Scientist: The target is a DUF4178 domain-containing protein from Leptotrichiaceae, and this is its sequence: MQENIKIDMGIMSIFKMMKNVKKLYFKSQSLSNSCMDWNYMGIGTVELTLDYNKLYFSEEIILDNNAKYIDKKMWYFHDSFIEFYHYRNEKYEKIFEFSIRNNKFVLKEKYECQPDVYYGALSVLEDKIFFTMNIRGMRKDELLEYIYFPDDNMEQDS
The 80-residue minibinder we start from is: MTDEEKEERLEELLGSPILSYILLKTFMKLGVTIDPEEFADLFNFESVEEFEELLRERFGDELTDRIIERLVEDFEEYIS

Here is the predicted structure of the unmutated complex.
């Protein structure tokens, strides 16, 4: 079906990329049906901890309103899929599972946390990881974007 | 952008590993709902024409035209 595109995809490939993540770009947008007015942009850092096949991201983001936001995420790597966990209420909660189909990461199912439903997408291109979430509920319709990348620099990556 | 340039951009996006990220953003901004299994099925194409047909079968002509137009715009924002 899909052409064999020369993309460096795969569970192992994204695992290696995530281990090199140092920084992130963040954007949130309240969509037209939202009551929240969450429209922010930010830049941040990632302190990474590796425990075998679990990568813990400790994120510190400075928003364009100068607020500091701290968040914790964990990516749990399996042979053929990745689970995404978000830290809240003193524990890591599984939110998403992604597998690979047609050289794309595909979401297994939405996460339901009444009254909210979460949808997500994950992609990689070059040395960057693109992760987005939509949180939709009675009062929410929010789009969150995270672009993770290694320490900037002057590397000549093609 | 000319129609020709839009087609080139769409073809470029469809061959890119970034497609799922951009497409979901486009859907969310337009208020489109789709189950994950159906979303993943949209990646079963071998050409731009097949991709457009998958969209038209699911969403009809009017919404598909809006999706494609917005998708090109969202991709342009990404590469600019």
């Amino acid at each position: 079906m899909q052409e064999n595109i020369k993309i460096d995809m795969g569970i192992m490939s994204i695992f290696k990329m995530m281990k090199n993540v140092k920084k992130l770009y963040f954007k949130s947008q309240s969509l037209s049906n939202s009551c929240m007015d969450w429209n922010y942009m930010g830049i941040g850092t990632v302190e990474l901890t590796l425990d075998y096949n679990k990568l813990y991201f400790s994120e510190e983001i400075i928003l364009d309103n100068n607020a500091k936001y701290i968040d914790k995420k964990m990516w749990y790597f399996h042979d053929s899929f990745i689970e995404f966990y978000h830290y809240r209420n003193e524990k890591y909660e599984k939110i998403f599972e992604f597998s690979i189909r047609n050289n794309k990461f595909v979401l297994k199912e939405k996460y339901e946390c009444q009254p909210d439903v979460y949808y997500g997408a994950l992609s990689v291109l070059e040395d960057k990881i693109f992760f987005t979430m939509n949180i939709r509920g009675m009062r929410k319709d929010e789009l969150l974007e995270y672009i993770y990348f290694p320490d900037d620099n002057m590397e000549q990556d093609s | 952008m000319t129609d020709e340039e839009k087609e080139e951009r769409l073809e470029e996006l469809l061959g890119s590993p970034i497609l799922s990220y951009i497409l979901l953003k486009t859907f969310m901004k337009l208020g489109v709902t789709i189950d994950p299994e159906e979303f993943a099925d949209l990646f079963n194409f071998e050409s731009v024409e097949e991709f457009e047909e998958l969209l038209r079968e699911r969403f009809g002509d009017e919404l598909t035209d809006r999706i494609i137009e917005r998708l090109v715009e969202d991709f342009e924002e990404y590469i600019s």
Everything said here about structure or binding is computed by models; none of it has been measured in a laboratory. The first step makes two mutations together, K29R in the binder's helix 2 and F43T in its helix 3. I need a binder at least as good as the parent sequence, so does K29R + F43T clear that bar?

Colleague: No, it is predicted to fall far short, so the parent sequence stays as it was. K29 rests against the target's L143. R29 keeps that contact and adds a salt bridge with E145 and a hydrogen bond to Q29, though it also sits near the like-charged K27. F43 covers K104 and V106 and makes a backbone hydrogen bond to N102; T43 keeps only K104. S20's hydrogen bonds to L122 and S123 disappear too. My inference is that threonine, smaller and more polar, gives up nonpolar cover that the new arginine contacts don't repay.

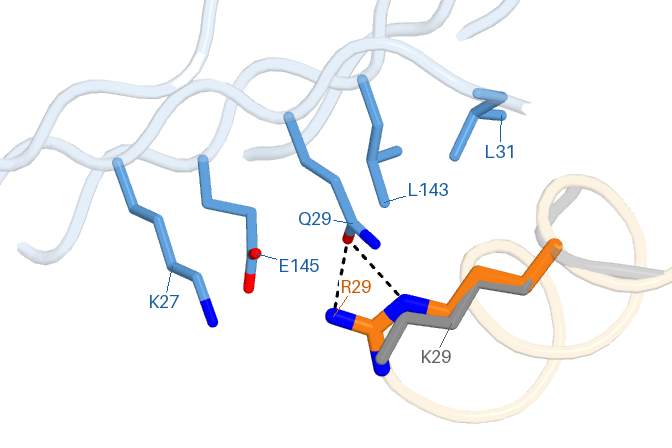
Close-up of K29R, with the old side chain in gray, the new one in orange and the target's K27, Q29, L31, L143 and E145 in blue. Dashes in these pictures mark polar contacts in a single prediction; the description keeps to bonds found in a majority of the models.

Scientist: The next step is D35G + E46A, both in binder loops. What is the impact on binding strength?

Colleague: Binding strength is predicted to drop sharply, and neither mutation is kept. In the parent sequence D35 forms a salt bridge with the target's K110, while E46 has no steady partner. With both changed, the model no longer settles on a reliable way for the two proteins to sit together, so there are no new contacts to read. Glycine has no charge to offer K110, which may be part of the problem, but E46A came along with it and the two can't be separated.

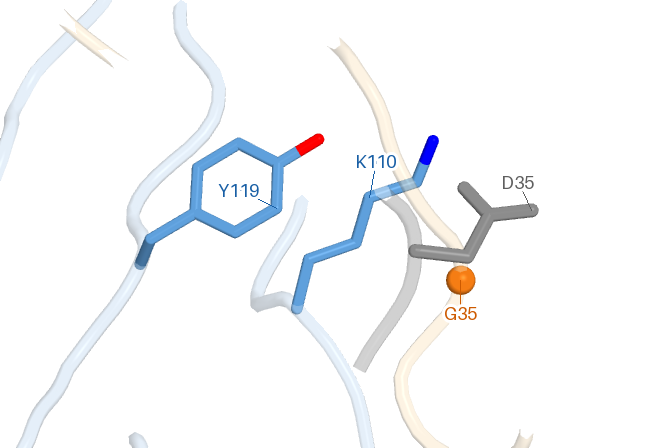
Close-up of D35G near the target's K110 and Y119.

Scientist: Now M28A in helix 2 with F43L in helix 3. Does binding survive that pair intact?

Colleague: Yes, and it is predicted to improve. Both mutations carry forward, so the parent sequence now has A28 and L43. M28 touches the target's N134 and L143; A28 keeps only N134. L43 holds on to K104 but loses V106 and the backbone hydrogen bond to N102. I34 also gives up its contacts with Y119. On the other side, L24 now reaches T132, and T33 gains a hydrogen bond to R136. The contact list alone doesn't explain the gain, since about as much is lost as won. Perhaps the smaller side chain at 28 lets its neighbours fit better, but that is a guess.

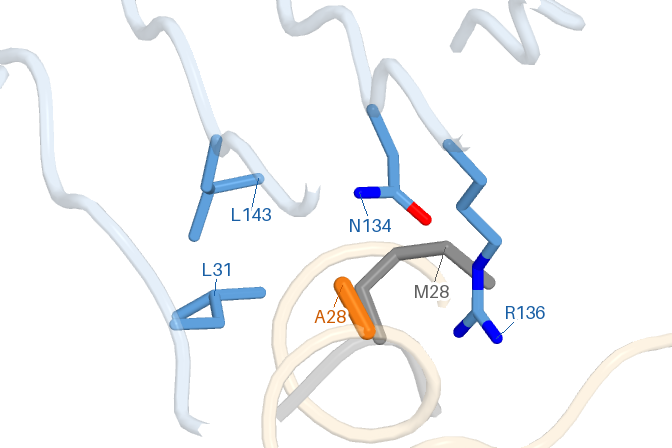
Close-up of M28A with the target's L31, N134, R136 and L143.

Scientist: Would S20L + P36Q, in helices 2 and 3, tighten or loosen the grip on the target?

Colleague: Loosen it, by a wide margin in the prediction, so both are dropped. S20's side chain hydrogen-bonds to S123 and to the backbone of L122. L20 can't do that, and lies against K104 and V106 instead. P36 rests on L107, E109, K110 and Y119; Q36 gains a hydrogen bond to the backbone of L107 and touches K108, but leaves K110 and Y119. Y21's backbone bond to S123 and E37's salt bridge with R101 go as well. A likely factor is that leucine puts a nonpolar side chain where a polar one was bonding.

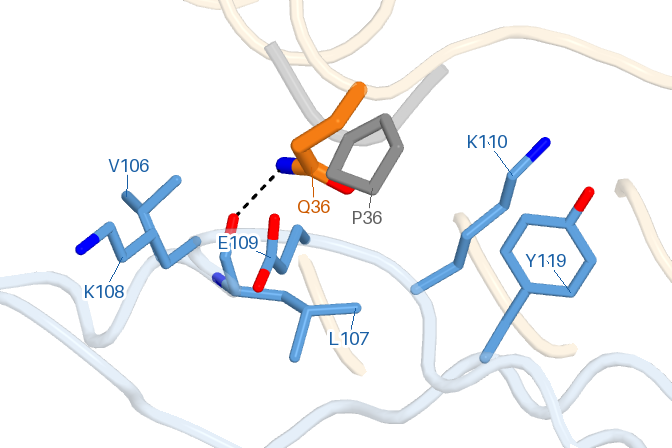
Close-up of P36Q with the target's V106, L107, K108, E109, K110 and Y119.

Scientist: If L24Q + A28I were made in helix 2, would you call the result a stronger or weaker binder?

Colleague: Weaker, and by a lot, according to the model. The parent sequence keeps L24 and A28. L24 nestles against the target's Y119, G120, A121 and T132, and A28 touches N134. For the double mutant, the predicted complex is too uncertain to assign contacts at either position. Glutamine's polar amide is a poor swap for leucine in a spot made of such contacts, I'd infer, though the bulkier I28 could be just as much to blame.

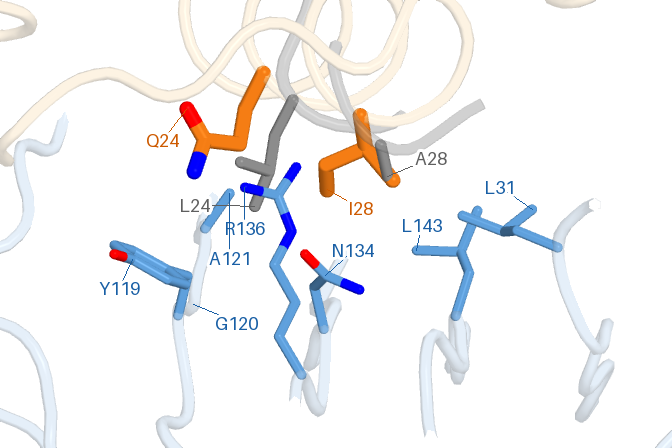
Close-up of L24Q and A28I with the target's L31, Y119, G120, A121, N134, R136 and L143.

Scientist: Next is S16Q, in the loop before helix 2, together with K25R in that helix. Does this variant match the parent sequence?

Colleague: No, it is predicted to fall well short, and both mutations are left out. S16 only grazes L125, and Q16 does little more, grazing K104 too. R25 keeps the positive charge and the salt bridge with E145, but loses K25's contact with L143. Further off, L24 lets go of T132 and E37 loses its salt bridge with R101. So keeping the charge at 25 isn't enough here, and these changes don't fully account for so large a drop.

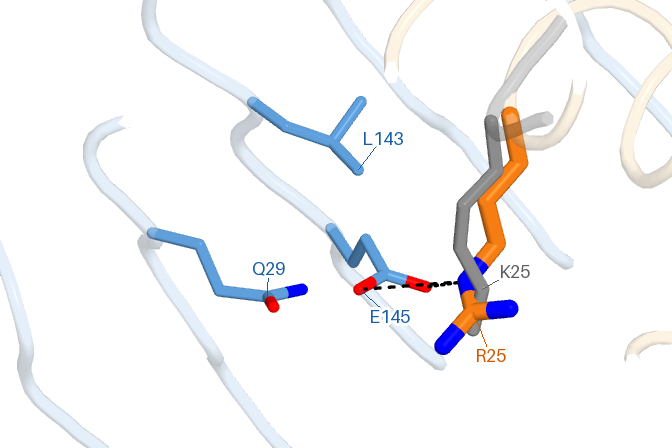
Close-up of K25R with the target's Q29, L143 and E145.

Scientist: What do E37H + A40M, both in helix 3, do to the binding strength?

Colleague: It decreases greatly in the prediction, so E37 and A40 stay. E37 pairs with the target's R101 through a salt bridge, and H37 finds no steady partner. M40 still covers V106 and adds contact with R101. S20 gains a hydrogen bond to the backbone of F105, while T33 loses the one to R136. My reading is that giving up a negative charge next to R101 costs more than the larger methionine returns.

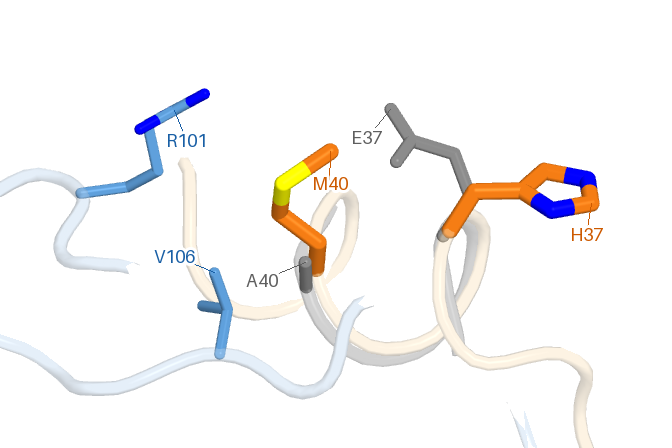
Close-up of A40M and E37H with the target's R101 and V106.

Scientist: This step is A28M + I34T, so helix 2 goes back to the methionine it had at the start while the loop changes too. Does binding survive?

Colleague: Not intact; it is predicted to weaken severely, and A28 and I34 remain. M28 still touches the target's N134, and T34, like I34, makes only slight contact with Y119. The differences are nearby: L24 loses T132 and K25 loses L143. A larger side chain at 28 may be disturbing those neighbours, but I34T is also in play.

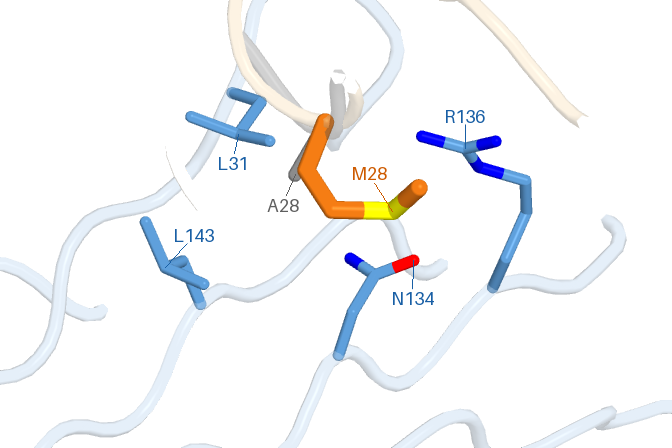
Close-up of A28M with the target's L31, N134, R136 and L143.

Scientist: A28N + L43Q puts polar side chains in both helices. Tighter or looser?

Colleague: Much looser, as modelled, and the parent sequence is unchanged. A28 sits on N134 and L43 on K104, yet with N28 and Q43 the model finds no dependable binding arrangement. Both replacements swap a nonpolar side chain for a polar amide, which plausibly weakens those contacts. Which one matters more can't be told.

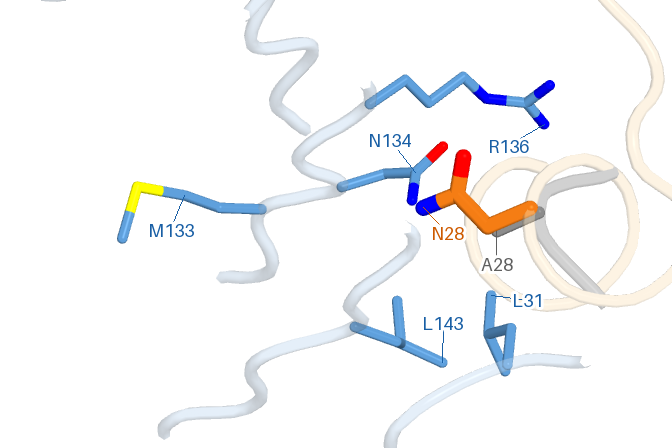
Close-up of A28N, laid onto the earlier design's pose, with the target's L31, M133, N134, R136 and L143.

Scientist: And S16D + K25F: a stronger or a weaker binder?

Colleague: Weaker, with another large predicted drop; neither is adopted. K25 touches L143 and E145 and forms a salt bridge with E145. Phenylalanine carries no charge, so that pairing cannot form, which is the likeliest reason I can offer. The model gives no trustworthy placement for this variant, so what F25 or D16 would touch is unknown.

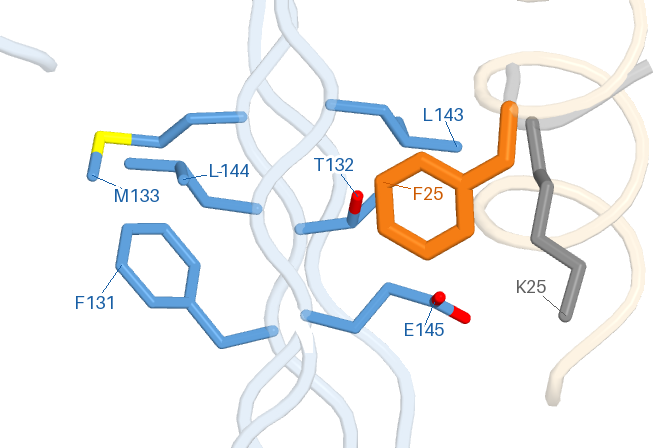
Close-up of K25F, laid onto the earlier design's pose, with the target's F131, T132, M133, L143, L144 and E145.

Scientist: Y21 is in helix 2. Is Y21D + L43F at least as good as the parent sequence?

Colleague: It roughly matches it in the prediction, but without a gain it isn't carried forward. The binder also sits differently on the target. Y21 normally covers F130, F131, T132 and E145, hydrogen-bonds to E145, and makes a backbone bond to S123. In the new pose D21 hydrogen-bonds to the target's Y40, through both side chain and backbone, and F43 rests on M36. Because the whole arrangement has moved, this says little about whether aspartate suits the original site.

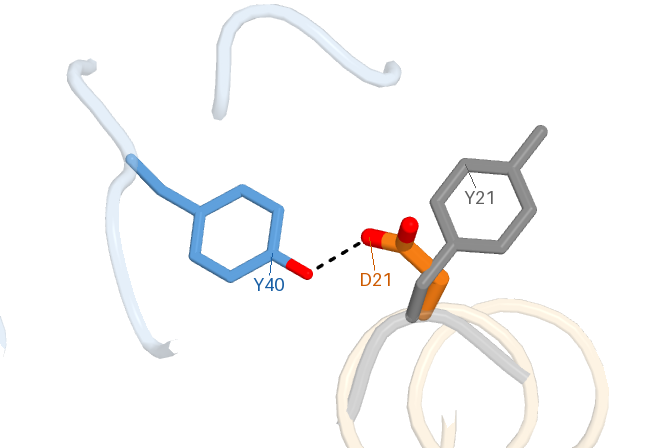
Close-up of Y21D, with the old binder laid onto the new pose, and the target's Y40.

Scientist: Now P17S in the loop before helix 2, with K29E in the helix. What is the impact on binding strength?

Colleague: Binding strength is predicted to increase. Both mutations are kept, so the parent sequence now carries S17, A28, E29 and L43. P17 makes a backbone hydrogen bond to the target's S123 and touches L125. S17 keeps the backbone bond and swaps the L125 contact for a side-chain hydrogen bond to the backbone of V124. Position 29 only skims Q29, L31 and L143 before and after, despite its reversed charge. The new serine bond is a reasonable explanation, though K29E may contribute.

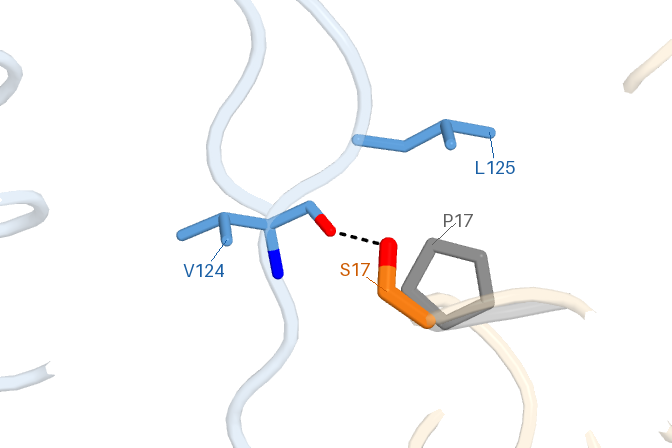
Close-up of P17S with the target's V124 and L125.

Scientist: Does binding survive Y21L + D41G, in helices 2 and 3, intact?

Colleague: No, it is predicted to weaken, so Y21 and D41 stay. L21 still covers F130, F131 and T132, and reaches A121 and S123, but the hydrogen bond and contact with E145 are gone, as is the backbone bond to S123. G41 has nothing to pair with R101, where D41 forms a salt bridge. A40 also loses V106. I'd infer that lost polar and charged pairings outweigh the nonpolar contact leucine keeps.

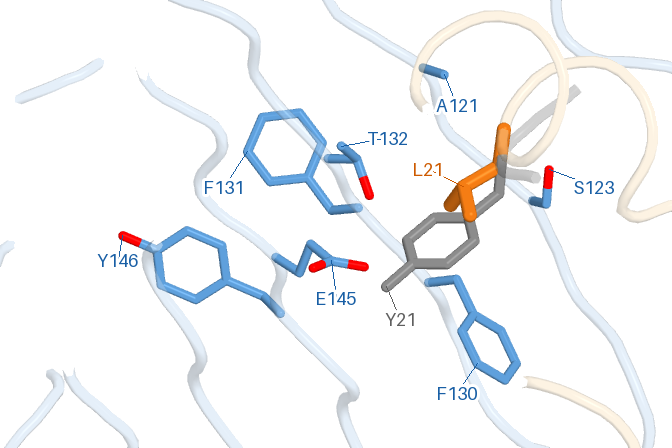
Close-up of Y21L with the target's A121, S123, F130, F131, T132, E145 and Y146.

Scientist: Would S17L + K25E tighten or loosen the grip?

Colleague: Loosen it, and the predicted loss is large; both are rejected. L17 gives up both of S17's hydrogen bonds, to S123 and V124, and merely brushes that area. K25's salt bridge with E145 turns into two negative charges facing each other. That repulsion is a plausible cause, alongside the lost bonds. P36 also drops its contact with Y119.

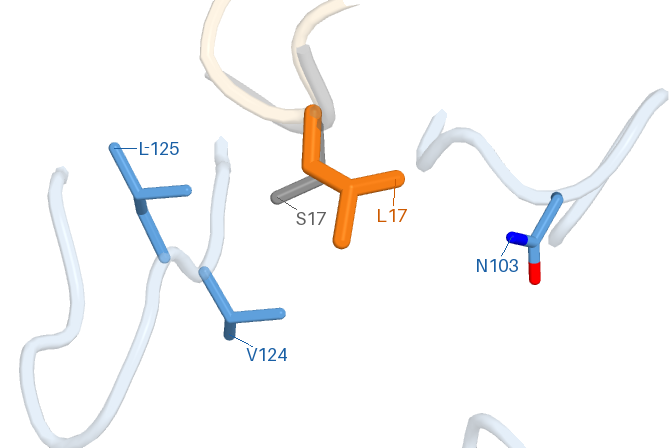
Close-up of S17L with the target's N103, V124 and L125.

Scientist: If I18F + S20N were made in helix 2, would the binder be stronger or weaker?

Colleague: Neither; it is predicted to be comparable, and the parent sequence is retained. F18 keeps I18's contacts with L125 and F130 and adds S123. N20 still hydrogen-bonds to the backbone of L122 and gains the backbone of F105, but loses S123. Y21's backbone bond to S123 goes, while D35 regains a salt bridge with K110. Both replacements keep the character of the original, nonpolar at 18 and polar at 20, which may be why little changes.

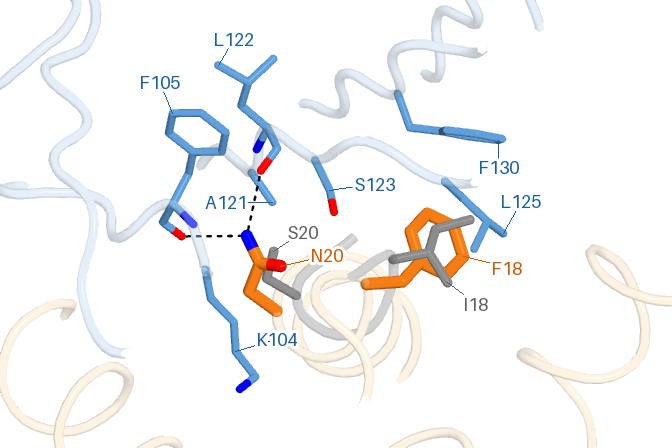
Close-up of S20N and I18F with the target's K104, F105, A121, L122, S123, L125 and F130.

Scientist: Next, I34F in the loop and Y78A in helix 5. Does this variant clear the bar?

Colleague: It matches the parent sequence in the prediction, without surpassing it, so neither mutation is taken up. Y78 covers L125 and F130, and A78 only grazes F130. Meanwhile F34 settles on Y119, where I34 made slight contact, and E77 forms a salt bridge with K27. T33's hydrogen bond to R136 is lost. Perhaps the larger aromatic at 34 offsets the small alanine at 78, but the pair doesn't show each effect alone.

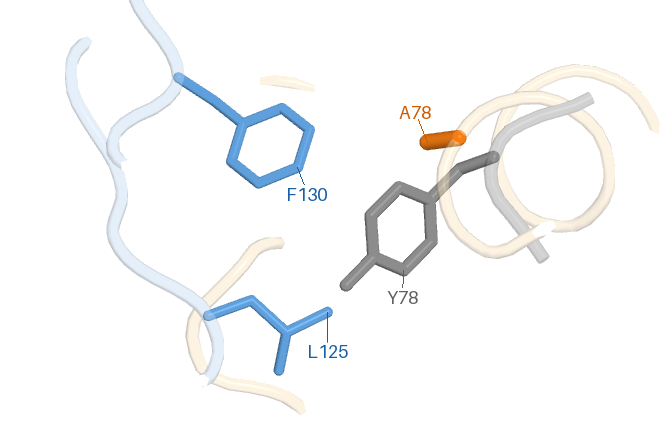
Close-up of Y78A with the target's L125 and F130.

Scientist: G31D sits in the loop after helix 2, and A40P in helix 3. What happens to binding strength?

Colleague: It falls steeply in the prediction, and G31 and A40 remain. D31 gains a salt bridge with R136 and a hydrogen bond to N33, but sits close to the like-charged D141. P40 still touches V106, yet D41 next door loses its salt bridge with R101. The losses in charge pairing may outweigh the gains, though that is tentative for a drop this size.

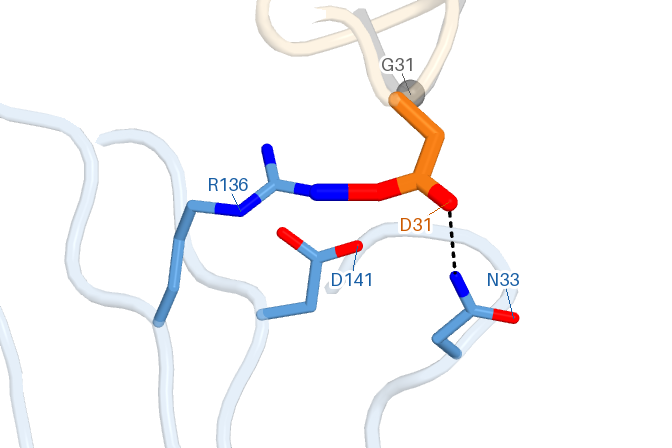
Close-up of G31D with the target's N33, R136 and D141.

Scientist: Does binding survive L24F + V32P, in helix 2 and the loop after it?

Colleague: Not fully; it is predicted to weaken, so L24 and V32 stay. F24 keeps all of L24's contacts and extends to M133 and N134. However, P32 loses V32's backbone hydrogen bond to R136, and A28 no longer touches N134. More contact from a bigger side chain clearly doesn't guarantee a better prediction; the lost backbone bond may be what costs.

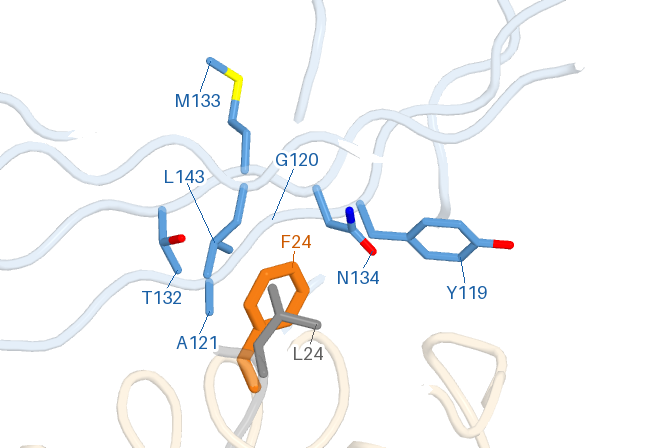
Close-up of L24F with the target's Y119, G120, A121, T132, M133, N134 and L143.

Scientist: And P36F + D41E, both in helix 3: tighter or looser?

Colleague: Far looser, by the model's estimate, and neither is kept. F36 touches L107, K108 and E109 but leaves K110 and Y119. E41 has the same charge as D41 yet loses the salt bridge with R101, and A40 comes away from V106. Aspartate's shorter side chain may simply fit better there.

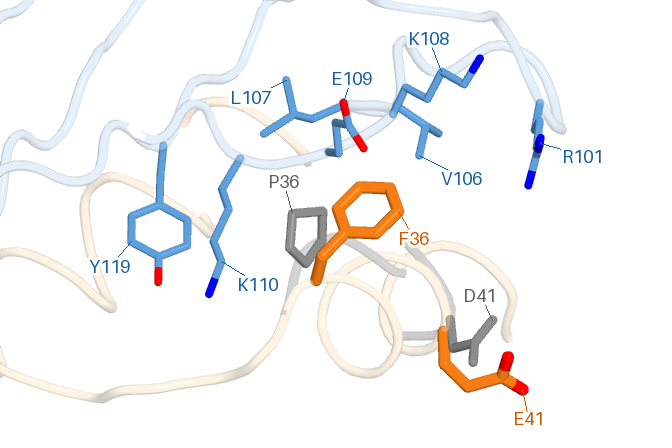
Close-up of P36F and D41E with the target's R101, V106, L107, K108, E109, K110 and Y119.

Scientist: So which sequence is the best overall?

Colleague: The one carrying P17S, M28A, K29E and F43L, predicted to bind much more strongly than the starting design: MTDEEKEERLEELLGSSILSYILLKTFAELGVTIDPEEFADLLNFESVEEFEELLRERFGDELTDRIIERLVEDFEEYIS

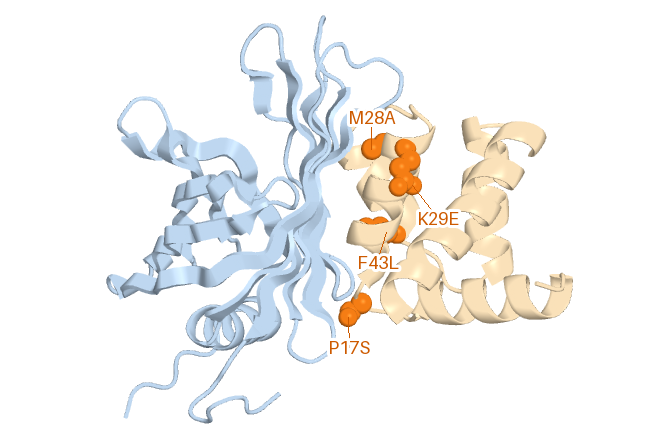
The whole final complex, with the target in pale blue, the binder in pale orange and the side chains that differ from the start as orange spheres.

Scientist: What does this target want from a binder?

Colleague: The predictions favor a helix 2 that is nonpolar in the middle and polar or charged around it. L24 sits against Y119, G120, A121 and T132, and both glutamine and phenylalanine there came with losses. Position 28 favors small alanine: methionine, isoleucine and asparagine all did worse. I18 covers L125 and F130, and phenylalanine seems tolerable. Y21 combines aromatic contact with a hydrogen bond to E145.

Around that core, keep small polar side chains at 17 and 20, beside L122, S123 and V124; leucine did badly at both. Keep lysine at 25 facing E145, since arginine, phenylalanine and glutamate all fared much worse. At 29, glutamate came with a gain and arginine with a loss.

In helix 3, the predictions favor P36 against L107 and Y119, A40 on V106, leucine at 43 on K104, and acids at 37 and 41 near R101. At 41, aspartate looks better than glutamate.

Avoid uncharged replacements opposite R101 or E145, polar amides at 24, 28 or 43, and extra bulk at 28. Every step paired two mutations, so each of these lessons is a leaning, firmest where several replacements at one position all lost.